# Fitting a minibinder to a VapC family toxin

How can a small helical protein cover a surface that mixes greasy side chains with acidic and polar ones? Burying hydrocarbon generally pays, but taking water from a charged group is costly unless a partner replaces it. That is the problem posed by this site on a VapC family toxin from a bacterial type II toxin-antitoxin system.

Target sequence: MMILIDSNIIIYAASGKFPALVEWMAEQNLAVSAISVLEVLGYHKLHISEKKELENLFAQITVLYPGAEVFRLAIKLRQERRISIGDALIAATALNETIALATHNTVDFSWINGLEIIDPLKHEAH

Starting binder, 88 residues: MVEKYRNRLKKIEKMQAEAKKKGDQAMFKRLAVKLFHALLLSRYHRYRAKSPKEAKELDALEKQAKKLMELNKKLSEELRAKKAAEAQ

Co-folded model of the target and the binder:
Amino acid sequence: MMILIDSNIIIYAASGKFPALVEWMAEQNLAVSAISVLEVLGYHKLHISEKKELENLFAQITVLYPGAEVFRLAIKLRQERRISIGDALIAATALNETIALATHNTVDFSWINGLEIIDPLKHEAH
Amino acid sequence: MVEKYRNRLKKIEKMQAEAKKKGDQAMFKRLAVKLFHALLLSRYHRYRAKSPKEAKELDALEKQAKKLMELNKKLSEELRAKKAAEAQ
């Protein structure tokens, strides 16, 4: 069963501060949106060593590129409620693939009908 | 610490060999995450090495982890290509 992770989950994993998150990720069939790859690898303060490790990771997990249907769904979501372009594309990708979205920012997505949301950090914050 | 990290890499190597034998594409993806984590931990532990001997051991283990990551990528790509060819 494939699970889509958002950009922040990747950032938290790379920080080294959330070991239980990374152990959870290692037990999943992970997918990431190409939008999240752009956000993470395109970050101007990303350390070169972290960039190399992330590039190797992204080369080996499923990367989902938004097609026309994903854009159409994202347009619909943005018409319904204020949501960033990135979040709309990520949510639309999960809907189009009929897979769960793993995010710590559950409030931004919880209003979206048919979207299963998992917070892999819910029990680690303590 | 060095010994726990060494044992982690040994386990990953064994799982990788099994995934190759079974043609387990999903396991290669999971191993990529495990190796990503191991490489991040390697950097953290290397910075905290208590002696030149420990530092040298951690450098060797980091090199091994990088080698396993590259092999994981190669094996995953080869399996994907094999399955695509068989589907033709």
């Amino acid at each position: 069963m494939m699970i889509l992770i958002d950009s922040n989950i990747i950032i938290y994993a790379a920080s080294g501060k959330f070991p239980a998150l990374v152990e959870w990720m290692a037990e999943q069939n992970l997918a990431v949106s190409a939008i999240s790859v752009l956000e993470v690898l395109g970050y101007h303060k990303l350390h070169i060593s972290e960039k190399k490790e992330l590039e190797n990771l992204f080369a080996q997990i499923t990367v989902l590129y938004p097609g026309a249907e994903v854009f159409r769904l994202a347009i619909k979501l943005r018409q319904e409620r204020r949501i960033s372009i990135g979040d709309a594309l990520i949510a639309a990708t999960a809907l189009n693939e009929t897979i769960a979205l793993a995010t710590h920012n559950t409030v931004d997505f919880s209003w979206i009908n048919g979207l299963e949301i998992i917070d892999p950090l819910k029990h680690e914050a303590h | 610490m060095v010994e726990k990290y060494r044992n982690r890499l040994k386990k990953i190597e064994k799982m990788q060999a099994e995934a190759k034998k079974k043609g387990d594409q999903a396991m290669f993806k999971r191993l990529a995450v495990k190796l990503f984590h191991a490489l991040l931990l390697s950097r953290y532990h290397r910075y905290r090495a208590k002696s030149p001997k420990e530092a040298k051991e951690l450098d060797a283990l980091e090199k091994q982890a990088k080698k396993l990551m590259e092999l994981n990528k190669k094996l995953s790509e080869e399996l994907r290509a094999k399955k695509a060819a068989e589907a033709q």

Every structure and binding effect here is computed, not measured. Each design makes a single swap in the template, the best binder so far. Swapped residues belong to the binder, and the partners they touch belong to the target.

## Helix 3 and the polar contacts of helix 2

Met69, on binder helix 3, rests against the target's Asn56. What verdict would you give p.Met69Leu? Unfavourable: predicted binding goes down. Leucine still touches Asn56, but binder Arg30 loses its polar bonds and binder Phe36 leaves the target's Ala14. The shorter, branched chain may seat the binder less well.

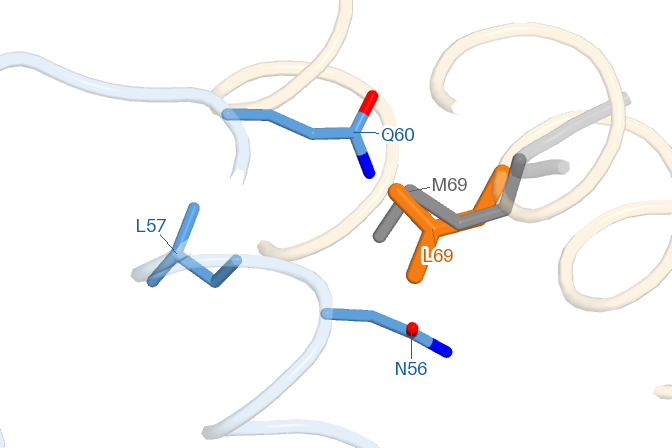
The p.Met69Leu swap near target Asn56, Leu57 and Gln60, with the old side chain gray, the new one orange and target residues blue. In every panel, a dashed line is a polar contact in that particular model; a bond that most other predictions lack is treated as absent in the text.

Lys34, on helix 2, lies against the target's Ala26 and forms a salt bridge with Glu27. Is the p.Lys34Arg design a better binder than the template? No, they are predicted to be on par. Arginine keeps both contacts and adds a bridge to Glu23, but binder Arg30 loses its polar bonds, perhaps cancelling the gain.

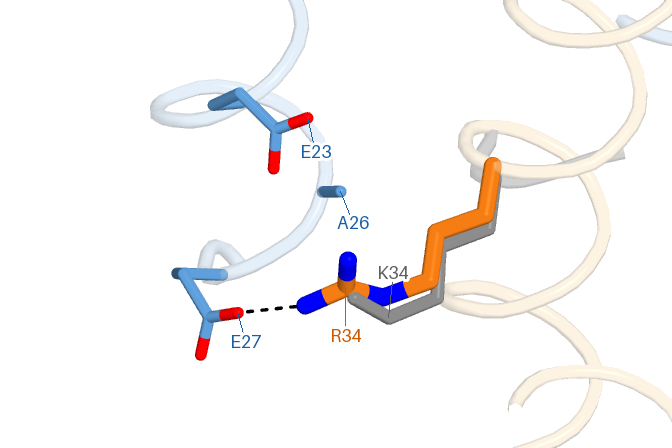
The p.Lys34Arg swap with target Glu23, Ala26 and Glu27.

Lys29, also on helix 2, hydrogen-bonds to the target's Thr62. Would p.Lys29Asn make binding worse or better? Neither, by the prediction. Asparagine only grazes the target's Asn29, Gln60, Ile61 and Thr62, suggesting that the lost bond contributes little.

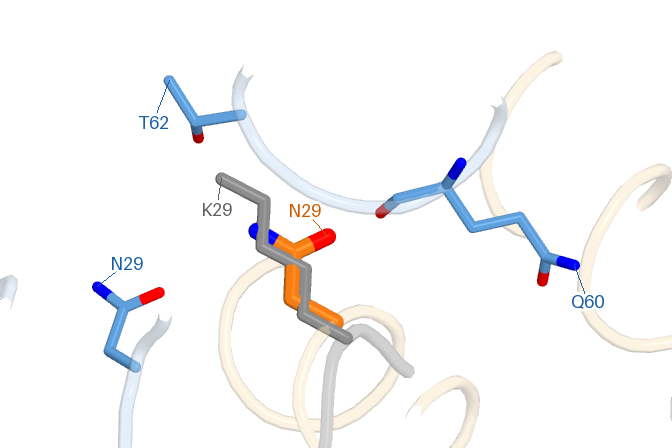
The p.Lys29Asn swap with target Asn29, Gln60 and Thr62.

Further along helix 2, Arg43 hydrogen-bonds to the target's Ser49 and pairs with Glu53. Is p.Arg43Tyr a weaker or stronger partner? Much weaker, the modelling suggests. No reliable bound arrangement emerges, plausibly because a neutral ring cannot balance Glu53's charge.

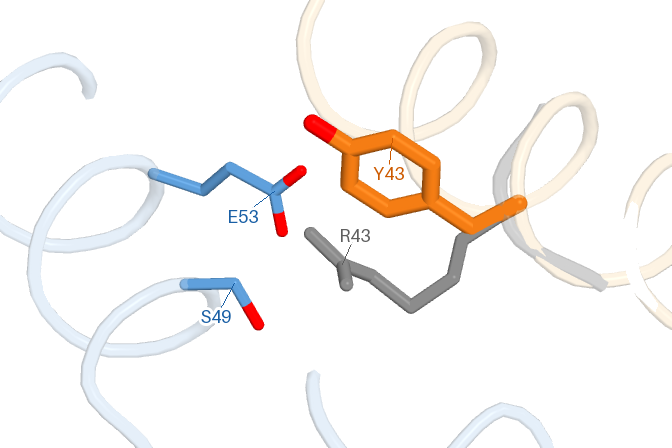
The p.Arg43Tyr variant laid onto the template's pose, with target Ser49 and Glu53.

## Along the binding face of helix 2

Leu40 touches the target's Ala14. Will p.Leu40Phe let the binder engage more strongly? No, it is expected to engage less strongly. The ring reaches Glu50, Glu53 and Leu54 as well as Ala14, but binder Phe36 loses touch with Glu53. More contact need not help: the ring may crowd its neighbour and shield acidic groups from water.

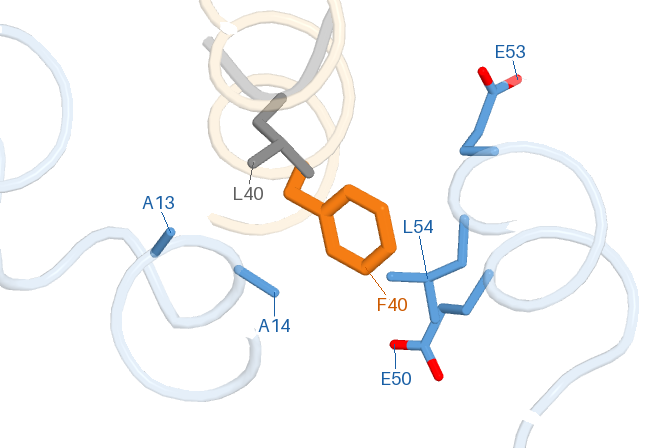
The p.Leu40Phe swap with target Ala13, Ala14, Glu50, Glu53 and Leu54.

Arg30 leans on the target's Ala26, hydrogen-bonds to its backbone and bridges to Glu27. How would you judge p.Arg30Leu? Very unfavourable: computed binding falls sharply, and the binder's placement becomes uncertain. Losing positive charge near Glu27 may matter, but the bonds alone cannot explain this, since both neutral designs above also lose them.

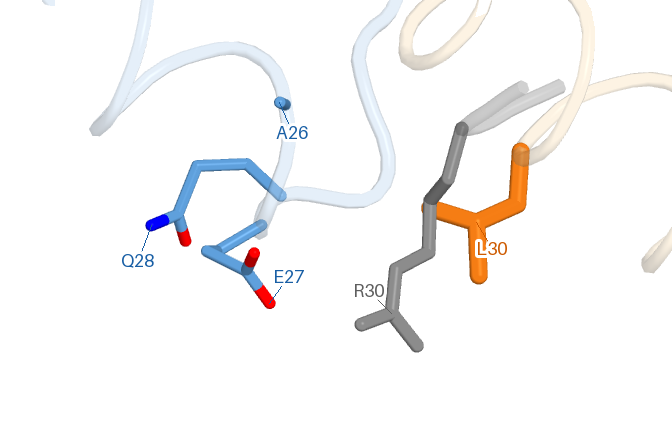
The p.Arg30Leu swap with target Ala26, Glu27 and Gln28.

Ala32 sits against the target's Gln60. Does p.Ala32Phe give a better binder than the template? No, a far poorer one is predicted. There is no trustworthy complex to inspect, but a ring probably cannot fit the space a methyl group occupies.

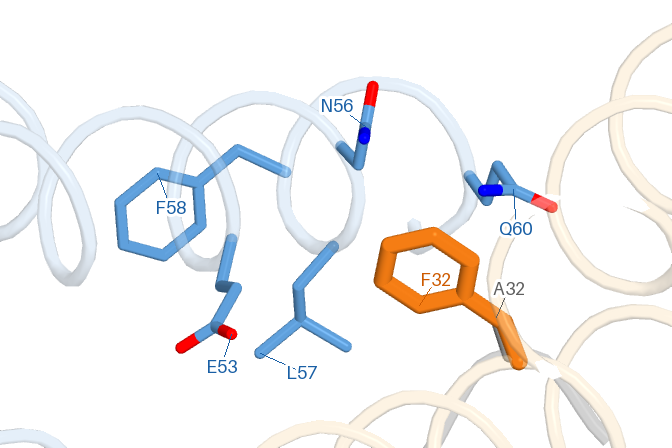
The p.Ala32Phe variant laid onto the template's pose, with target Glu53, Asn56, Leu57, Phe58 and Gln60.

Leu39 contacts the target's Glu53. Would p.Leu39Glu make binding worse or better? Far worse, as modelled. The binder finds no dependable position, likely because the new carboxylate repels Glu53.

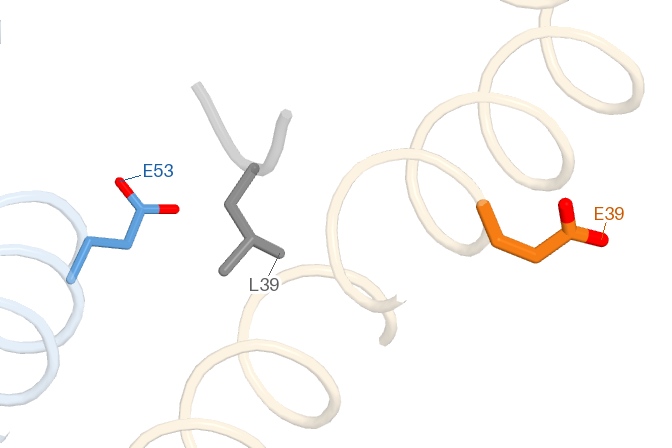
The p.Leu39Glu variant laid onto the template's pose, with target Glu53.

At that same leucine beside Glu53, is p.Leu39Pro a weaker or stronger partner? Much weaker, the calculation indicates, again without a credible complex. Proline lacks the backbone hydrogen that a helix needs and probably distorts helix 2.

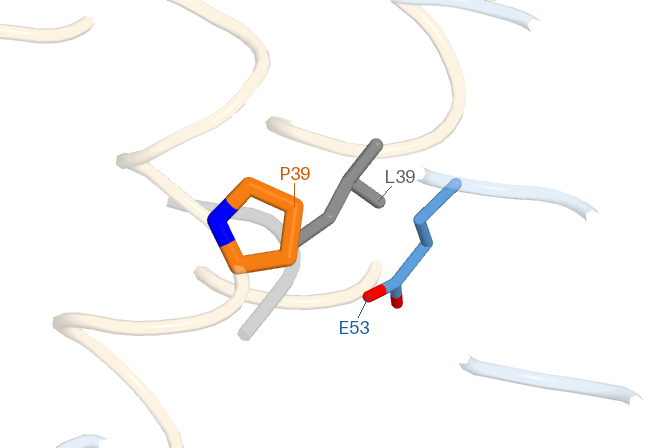
The p.Leu39Pro swap with target Glu53.

## Where helices 2 and 3 meet the target

The template still has Met69 against the target's Asn56. Will p.Met69Phe let it engage more strongly? Yes, stronger binding is predicted, and this design becomes the template. Phenylalanine keeps Asn56 and also reaches the target's Leu57. Since leucine fares worse here, the benefit probably comes from the ring's reach and breadth, beyond simple greasiness.

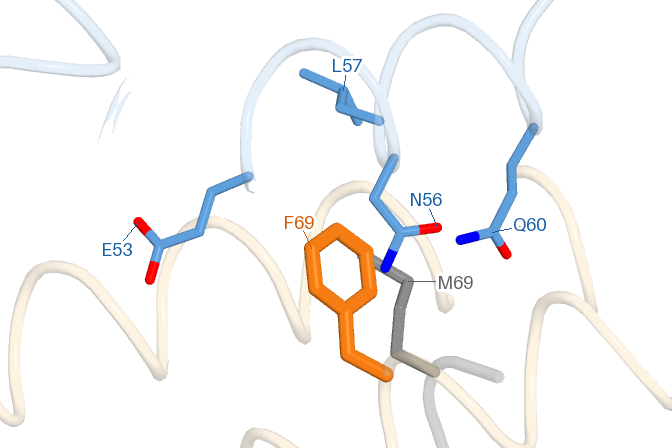
The p.Met69Phe swap with target Glu53, Asn56, Leu57 and Gln60.

Phe36, on helix 2, nestles among the target's Ala14, Glu53, Leu54 and Leu57. What is your verdict on p.Phe36Leu? Strongly unfavourable: predicted binding drops steeply. No convincing complex forms, and leucine is presumably too small to fill this largely hydrophobic patch.

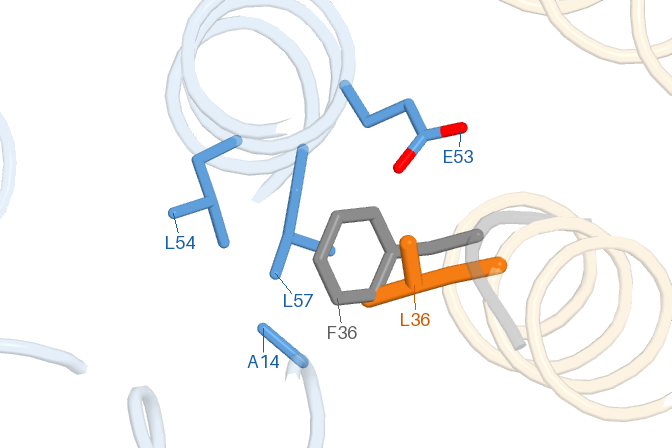
The p.Phe36Leu swap with target Ala14, Glu53, Leu54 and Leu57.

## Helix 2 between the target's helices

Lys34 still touches the target's Ala26 and pairs with Glu27. Is the p.Lys34Phe design better than the template? No, it is modelled as a poorer binder. The ring keeps Ala26, and binder Leu41 gains the target's Gly16, but the salt bridge disappears, which is the likely cost.

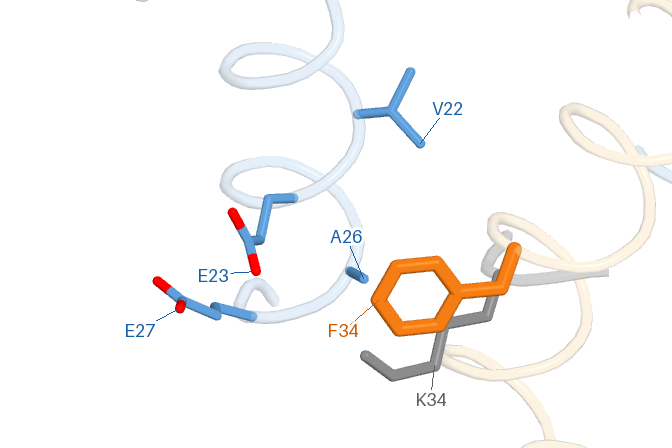
The p.Lys34Phe swap with target Val22, Glu23, Ala26 and Glu27.

Back at Ala32, next to the target's Gln60, would p.Ala32Ile make binding worse or better? Far worse, the prediction says, with no reliable docking. Together with phenylalanine, this suggests there is little room here even for a branched aliphatic chain.

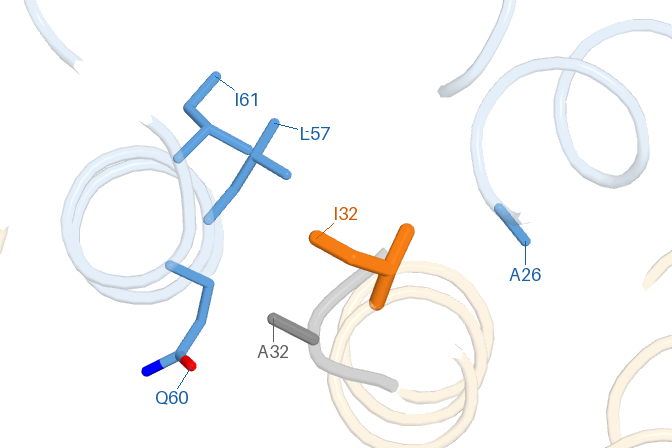
The p.Ala32Ile swap with target Ala26, Leu57, Gln60 and Ile61.

With Lys34 again starting against the target's Ala26 and Glu27, is p.Lys34His a weaker or stronger partner? Weaker, it appears from the model. Histidine, mostly uncharged at neutral pH, keeps only Ala26. Lysine and arginine both outperform the rings, pointing to a preference for a long, positive side chain.

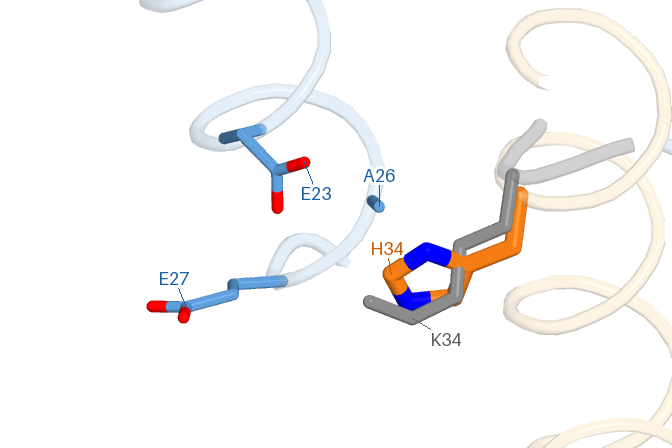
The p.Lys34His swap with target Glu23, Ala26 and Glu27.

Lys29 retains its hydrogen bond to the target's Thr62. Will p.Lys29Ser let the binder engage more strongly? No, about as strongly, as computed. Serine bonds to the backbone of the target's Gln60 instead. This position seems to tolerate different polar residues.

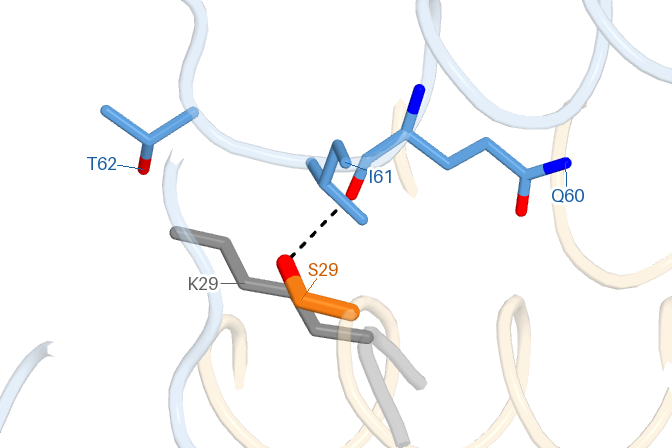
The p.Lys29Ser swap with target Gln60, Ile61 and Thr62.

Leu39 remains against the target's Glu53. What verdict would you give p.Leu39Met? Very favourable: predicted binding rises greatly, and this design becomes the template. Methionine itself makes no consistent target contact. Elsewhere, binder Lys4 gains a salt bridge and binder Tyr5 a hydrogen bond to the target's Glu23, while Arg30 gains a contact and Val33 and Phe36 each lose one. A flexible, uncharged, helix-friendly chain may let the binder settle differently, though the local contacts do not explain the gain.

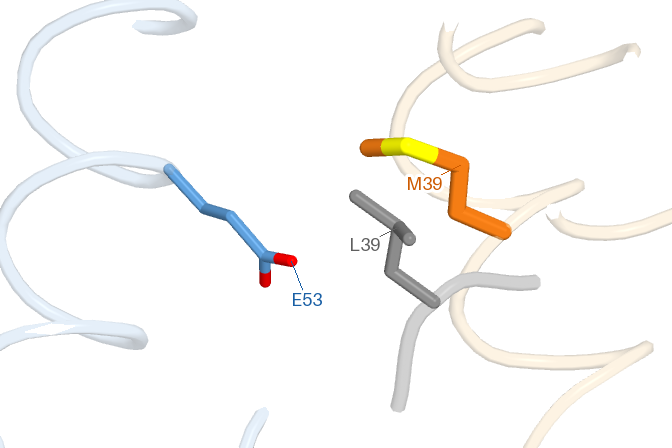
The p.Leu39Met swap with target Glu53.

In this template, His37 lies on the target's Val22, Met25 and Ala26. Is the p.His37Ala design a better binder? Yes, it is predicted to be better, and the swap is kept. Alanine touches only Ala26, but binder Val33 regains the target's Met25 and binder Met39 meets Glu53. Removing a polar ring from a greasy surface may let helix 2 sit more snugly.

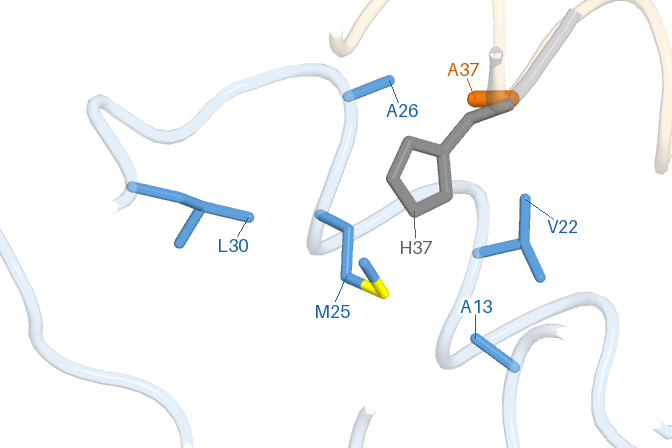
The p.His37Ala swap with target Ala13, Val22, Met25, Ala26 and Leu30.

## The whole interface

The best design carries p.Met69Phe, p.Leu39Met and p.His37Ala. It is predicted to bind far better than the starting binder, with a confidently modelled interface.

Final binder: MVEKYRNRLKKIEKMQAEAKKKGDQAMFKRLAVKLFAAMLLSRYHRYRAKSPKEAKELDALEKQAKKLFELNKKLSEELRAKKAAEAQ

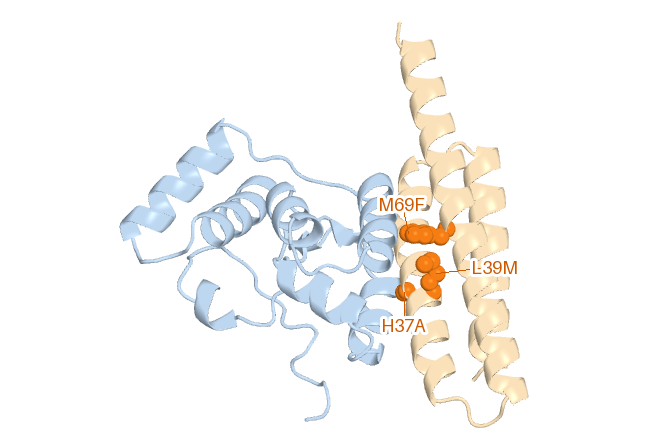
The final complex, with the target pale blue, the binder pale orange and side chains that differ from the start as orange spheres.

What does this target want from a binder? The predictions favour aromatic rings at binder positions 36 and 69, covering the target's Leu54 and Leu57 region, with alanine at 32 and 37 where helix 2 seems to need a close approach. They favour methionine at 39, and leucine over phenylalanine at 40.

Around this core, they favour positive charge: Arg43 opposite the target's Glu53, and lysine or arginine at 34 opposite Glu27. Arg30 is worth keeping, although it has no clear target contact in the final model. Binder Lys4, Tyr5 and Arg8 bond to the target's Glu23, but are not tested individually. Position 29 accepts lysine, asparagine or serine.

The predictions argue against bulk at 32, leucine at 36 or 69, glutamate or proline at 39, and neutral replacements for the positive residues at 30, 34 and 43.